The target is a mammalian fibroblast growth factor.

Target sequence: GGDGGAFPPGHFKDPKRLYCKNGGFFLRIHPDGRVDGVREKSDPHVKLQLQAEERGVVSIKGVCANRYLAMKEDGRLLASKCVTDECFFFERLESNNYNTYRSRKYSSWYVALKRTGQYKLGSKTGPGQKAILFLPMSAKS

Starting minibinder: QLTPAEERRYREMERSVAEPVREAAGGEGPVDQEQVREYLREVIIQRGRQEGNDALAIAMLRRLDQ

Modelled complex:
Amino acid sequence: GGDGGAFPPGHFKDPKRLYCKNGGFFLRIHPDGRVDGVREKSDPHVKLQLQAEERGVVSIKGVCANRYLAMKEDGRLLASKCVTDECFFFERLESNNYNTYRSRKYSSWYVALKRTGQYKLGSKTGPGQKAILFLPMSAKS
Amino acid sequence: QLTPAEERRYREMERSVAEPVREAAGGEGPVDQEQVREYLREVIIQRGRQEGNDALAIAMLRRLDQ
């Protein structure tokens, strides 16, 4: 809003790492657009920029890859050079203070990582799973 | 200024954030207090937006900065 000195705007200014509760992997966006998870927080491809599209809706960009996370109609996760309507996610803070990222276009499906570090196909995701729980941690350095 | 109930809620949020941050850092060694404070800030902002309670969120951010 335009209310000076009031509540801050709902966007992240600093890059983040998204730590997944299921297995302790950081979401990773590779330069070629592949999406997976890795436990090493120093990996350069776990740095992500979350940007508010509107209240409660974000895009997720790999800083190094310069690609936007996208959920495809078959539930695949990949990262696209161009922003499309598949690149937007409802960001919700759950009661346990983890966030979920639910596809705006395919609204029953979540960004998720399996215990193996591979992404979980969106069609196999749902509320209550550890796989969809992420902690956005500052990645300033 | 937080009420006693709001202060209890603030402390519960603080505790709930610190443990996952420690786990994400490897679970051993000193916790990065700057990351805990920064993540708590994010949680306060997000919670305020979801609940439509800007006044409480602002008060909690002031408490965090003390």

Every structure and binding outcome here is computed rather than measured.

The outcome of E34->Q, Y39->R and R63->A in the binder is a predicted gain in binding. Like the tyrosine, R39 hydrogen-bonds to the target's N97 backbone and rests against L135 and P136, but it also bonds to N99. Positions 34 and 63 make no lasting target contact, so R39 is the likeliest contributor, though it is not tested alone. This mutant becomes the current lead.

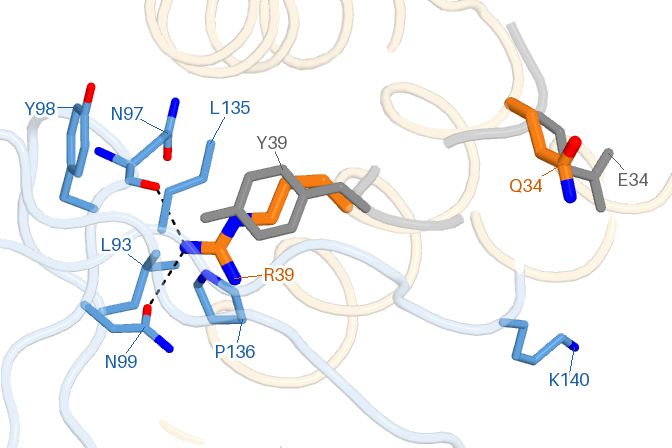
Y39->R and E34->Q near target N97, N99, L135 and P136, with old side chains gray, new ones orange and target residues blue. The close-ups each come from a single predicted structure, whose polar contacts are dashed; the discussion ignores those that don't recur across predictions.

For V43->L in helix 2, the predicted verdict is weaker binding. Valine touches the target's L93, and leucine reaches N97 as well. The added contact doesn't explain the loss, though the smaller side chain may simply fit better. V43 stays.

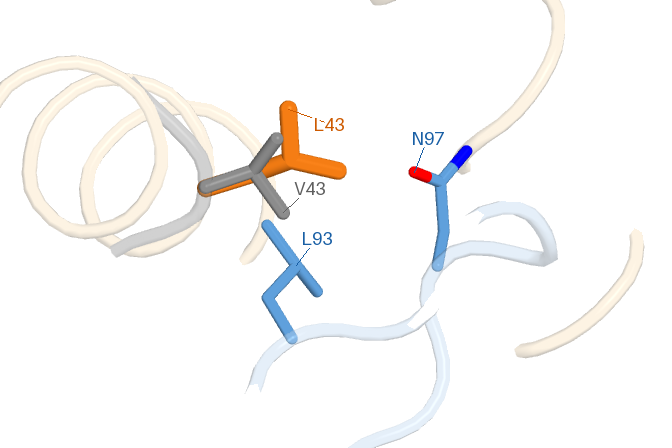
V43->L beside target L93 and N97.

Following Q35->Y, modelled binding is essentially unaltered. Both side chains lie against the target's M137 and S138, but tyrosine gives up glutamine's hydrogen bond to the S138 backbone. New contacts farther along helix 2 may compensate. The current lead keeps Q35.

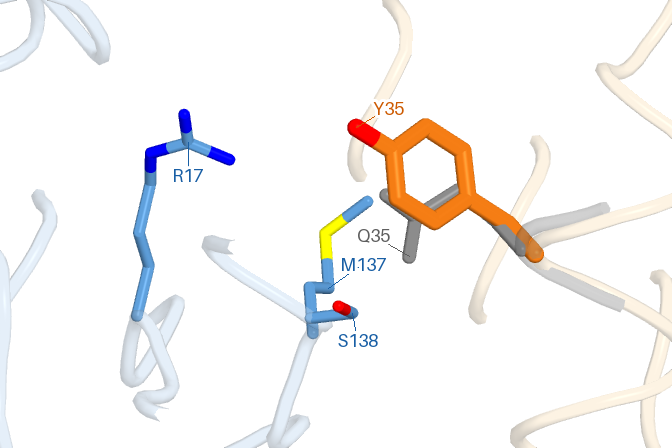
Q35->Y with target R17, M137 and S138.

The calculations indicate that E42->P with Q50->L disfavors complex formation. The binder loses a glancing contact with target K16 and a hydrogen bond to the L93 backbone, and shifts its position. Proline may distort helix 2, and leucine's side chain cannot hydrogen-bond, so either could be responsible. Neither is kept.

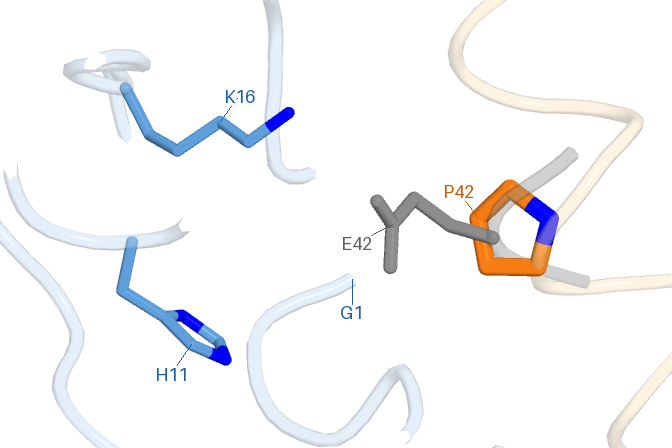
E42->P with target G1, H11 and K16.

P20->W in helix 1 brings a large loss of predicted binding. Tryptophan retains proline's contacts with target Y98 and L135 and adds N96 and N97. However, binder E23 loses its hydrogen bond to Y98, and binder Q35 parts from target M137. Perhaps accommodating the rigid, bulky ring disturbs its surroundings. The mutant is dropped.

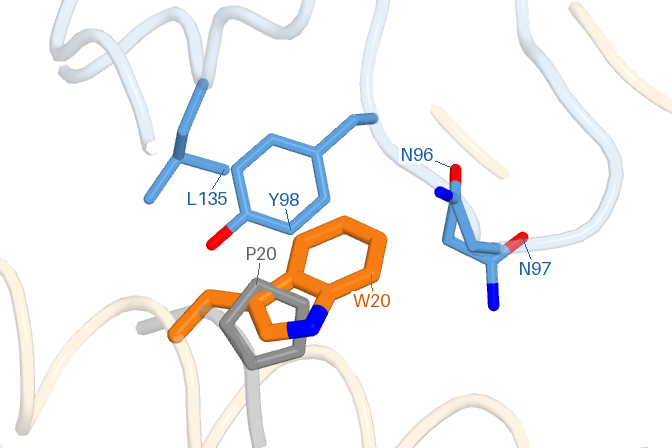
P20->W among target N96, N97, Y98 and L135.

The computed verdict on M13->L with I58->R is improved binding. L13 grazes the target's N97, where methionine had no stable partner, while R58 gives up isoleucine's faint touch on target A6. These contacts don't account for the gain. Both substitutions join the current lead.

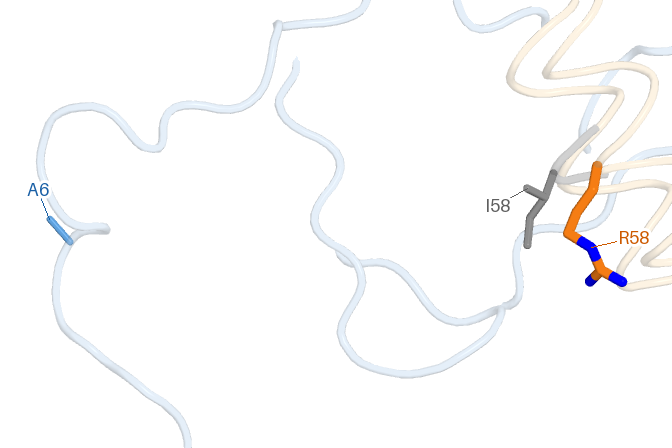
I58->R near target A6.

Following P20->R, predicted binding is enhanced. Arginine preserves the contacts with target Y98 and L135 and adds a hydrogen bond to the N96 backbone. Elsewhere, binder E38 gains a salt bridge to target K140. A flexible chain with a polar tip seems to suit this site better than tryptophan's ring, and R20 is carried forward.

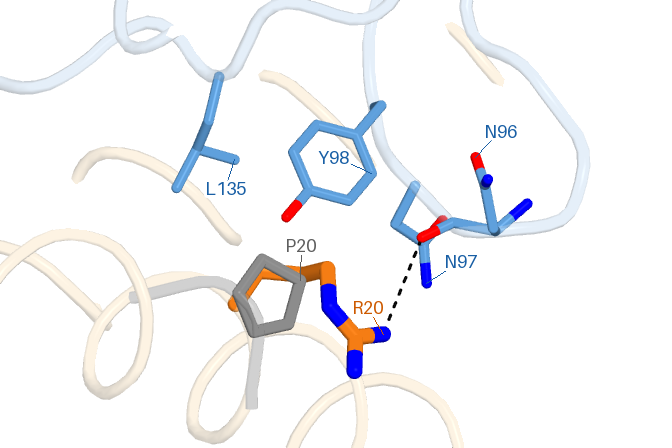
P20->R among target N96, N97, Y98 and L135.

The calculations indicate that Q46->M with D54->F favors complex formation. Glutamine touches target L93 and hydrogen-bonds to N99, whereas methionine spreads across the strand residues E91, R92, L93 and N99. In helix 3, F54 meets G4 and F7 of the target's N-terminal loop, where aspartate had no persistent contact. Both plausibly bury more nonpolar surface, and they enter the current lead together.

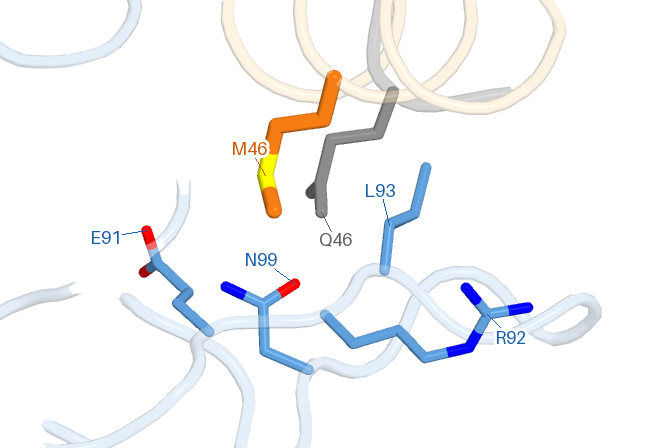
Q46->M against target E91, R92, L93 and N99.

The outcome of R49->Y is no real change in predicted binding. Tyrosine keeps the contact with target F7 and the bond to the P8 backbone, lies along P8, P9, G10 and R55, and removes a positive charge close to R55. Binder M46, though, slips off target R92 and N99, which may cancel the benefit. R49 remains.

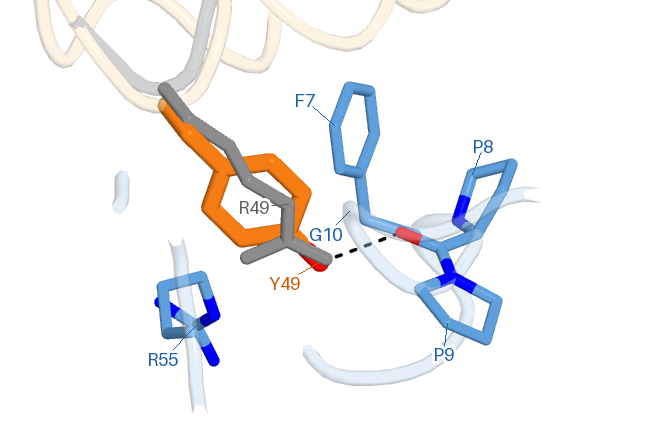
R49->Y with target F7, P8, P9, G10 and R55.

For S16->T, R39->P and F54->L together, the predicted verdict is much weaker binding. T16 touches target N97 without serine's hydrogen bond, and L54 holds target F7 but not G4. P39 loses all of arginine's contacts, with N97, N99, L135 and P136, and may also bend helix 2. That looks like the heaviest cost, although the effects aren't separated here. None is adopted.

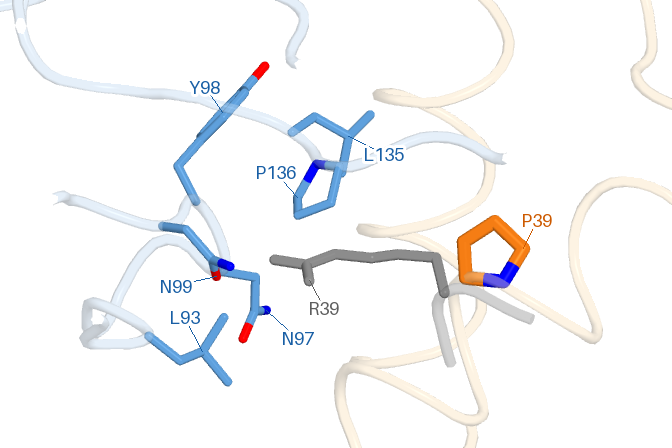
R39->P with target N97, N99, L135 and P136.

Following R20->K, R39->Q and R49->Q, modelled binding is reduced. K20 and Q49 preserve the arginines' hydrogen bonds to the target backbone at N96 and P8. Q39 touches target L135 and bonds to the P136 backbone, but no longer reaches N97 or N99. Suspicion again falls on position 39, and the current lead stands.

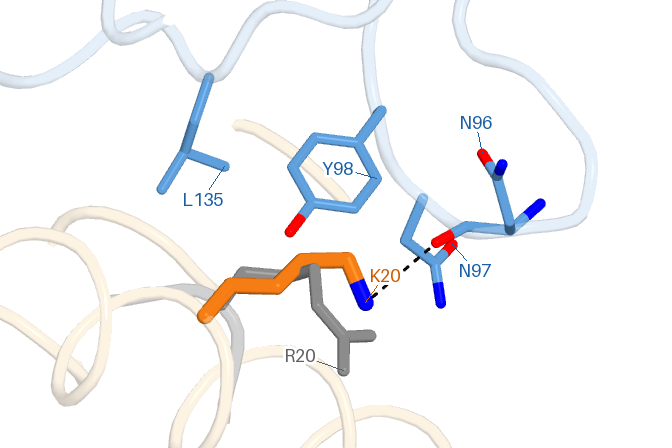
R20->K among target N96, N97, Y98 and L135.

M46->S with Q50->L is calculated to disfavor the complex. Serine is too short to cover methionine's patch and touches only the target's L93. L50 loses both glutamine's contact with L93 and its bond to that backbone. Each change probably loosens the hold on this strand, and both are discarded.

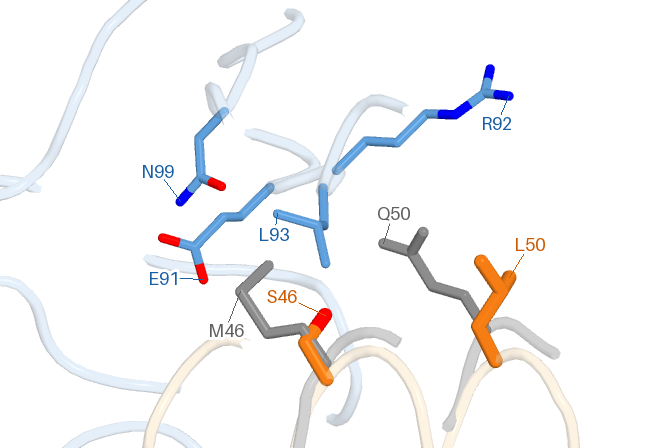
M46->S and Q50->L with target E91, R92, L93 and N99.

M46->R on its own results in a predicted loss of binding. Arginine forms a salt bridge with target E91, bonds to its backbone and still touches L93, but gives up R92 and N99. Broad nonpolar coverage appears to be worth more here than a charge pair, which must shed water to form. M46 stays.

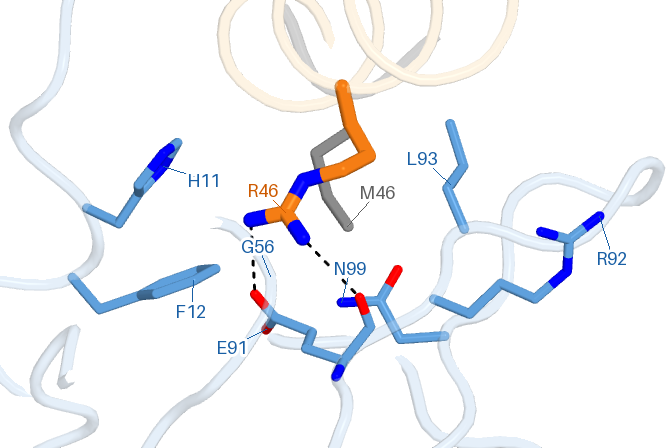
M46->R with target F12, E91, R92, L93 and N99.

With A24->G and F54->L, computed binding holds steady. Alanine sits against target Y19 and M137, while glycine only skims these and nearby F26 and L135. Leucine again keeps target F7 and loses G4, which suggests it was not the main problem when combined with T16 and P39. The current lead retains A24 and F54.

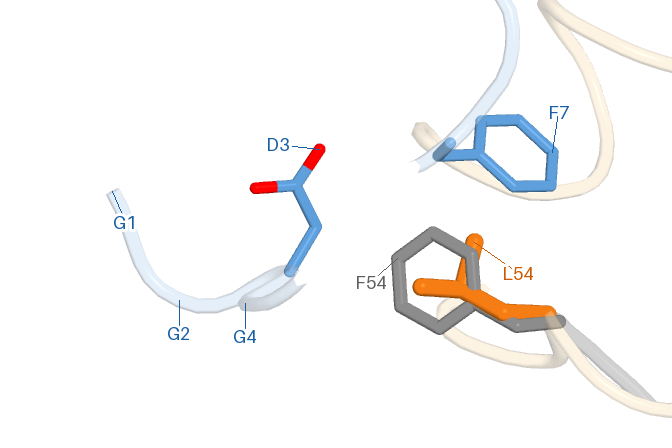
F54->L beside target G1 through G4 and F7.

Following R39->H, I45->V and F54->M, predicted binding is sharply reduced. Histidine engages only the target's P136, abandoning N97, N99 and L135. V45 loses isoleucine's contacts with target F7 and P8, and M54 loses phenylalanine's with G4 and F7. Weakening two patches at once may explain the size of the drop. The mutant is set aside.

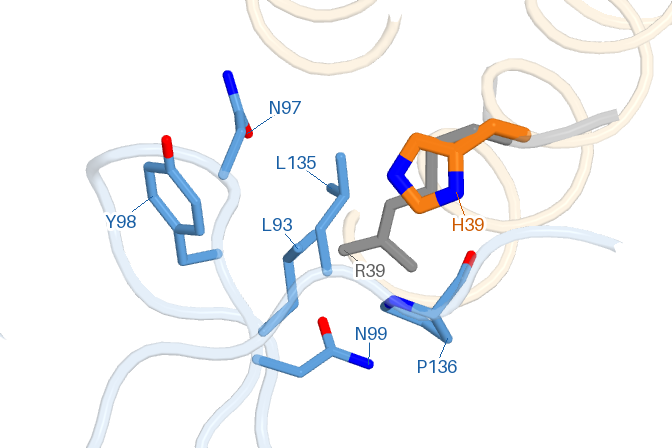
R39->H with target N97, N99, L135 and P136.

The calculations indicate that E38->D with R58->M is neutral toward complex formation. The shorter aspartate only brushes target S138 and K140, where glutamate makes a hydrogen bond and a salt bridge. In the current lead, R58 bonds to the target's D3 backbone and touches F7, and methionine keeps only the latter contact. These polar links seem dispensable, but neither substitution is taken up.

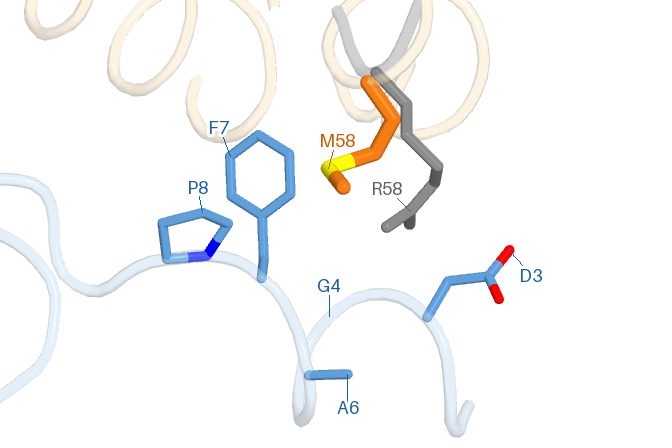
R58->M with target D3, G4, A6, F7 and P8.

The best design carries M13->L, P20->R, E34->Q, Y39->R, Q46->M, D54->F, I58->R and R63->A. It is predicted to bind far better than the starting minibinder, and its interface is modelled with confidence.

Final sequence: QLTPAEERRYRELERSVAERVREAAGGEGPVDQQQVRERLREVIIMRGRQEGNFALARAMLRALDQ

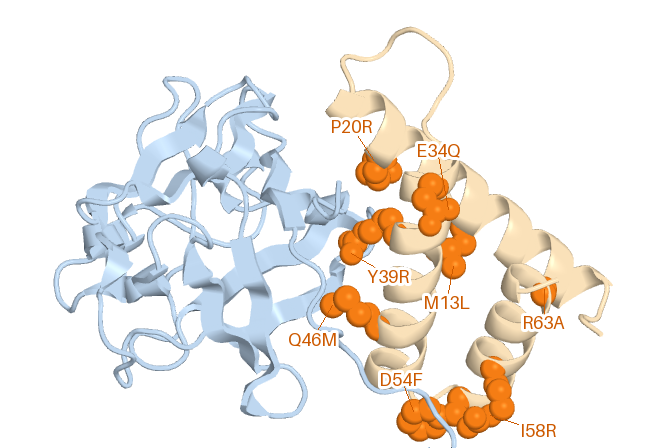
The whole final complex, with the target pale blue, the binder pale orange and side chains that differ from the start as orange spheres.

Against this target, the predictions favor a binder anchored by helix 2. At position 39 they prefer arginine, long enough to lie against target L135 and P136 while hydrogen-bonding to N97 and N99. Every mutant replacing it fares worse, though each carries other changes too. Around the target's L93, they favor a compact valine at 43, a flexible, nonpolar methionine at 46 and probably a glutamine at 50 to bond to the backbone.

On helix 1, they favor arginine at 20, reaching past target Y98 to the N96 backbone. The target's F7 loop appears to want hydrophobic partners, such as isoleucine at 45 and phenylalanine or leucine at 54. Binder positions 35, 38, 49 and 58 are more forgiving.

The changes to avoid are tryptophan at 20, leucine at 43, arginine at 46 and, probably, proline within helix 2 or a very short side chain at 46. Extra contacts alone, even a new salt bridge, do not guarantee better predicted binding.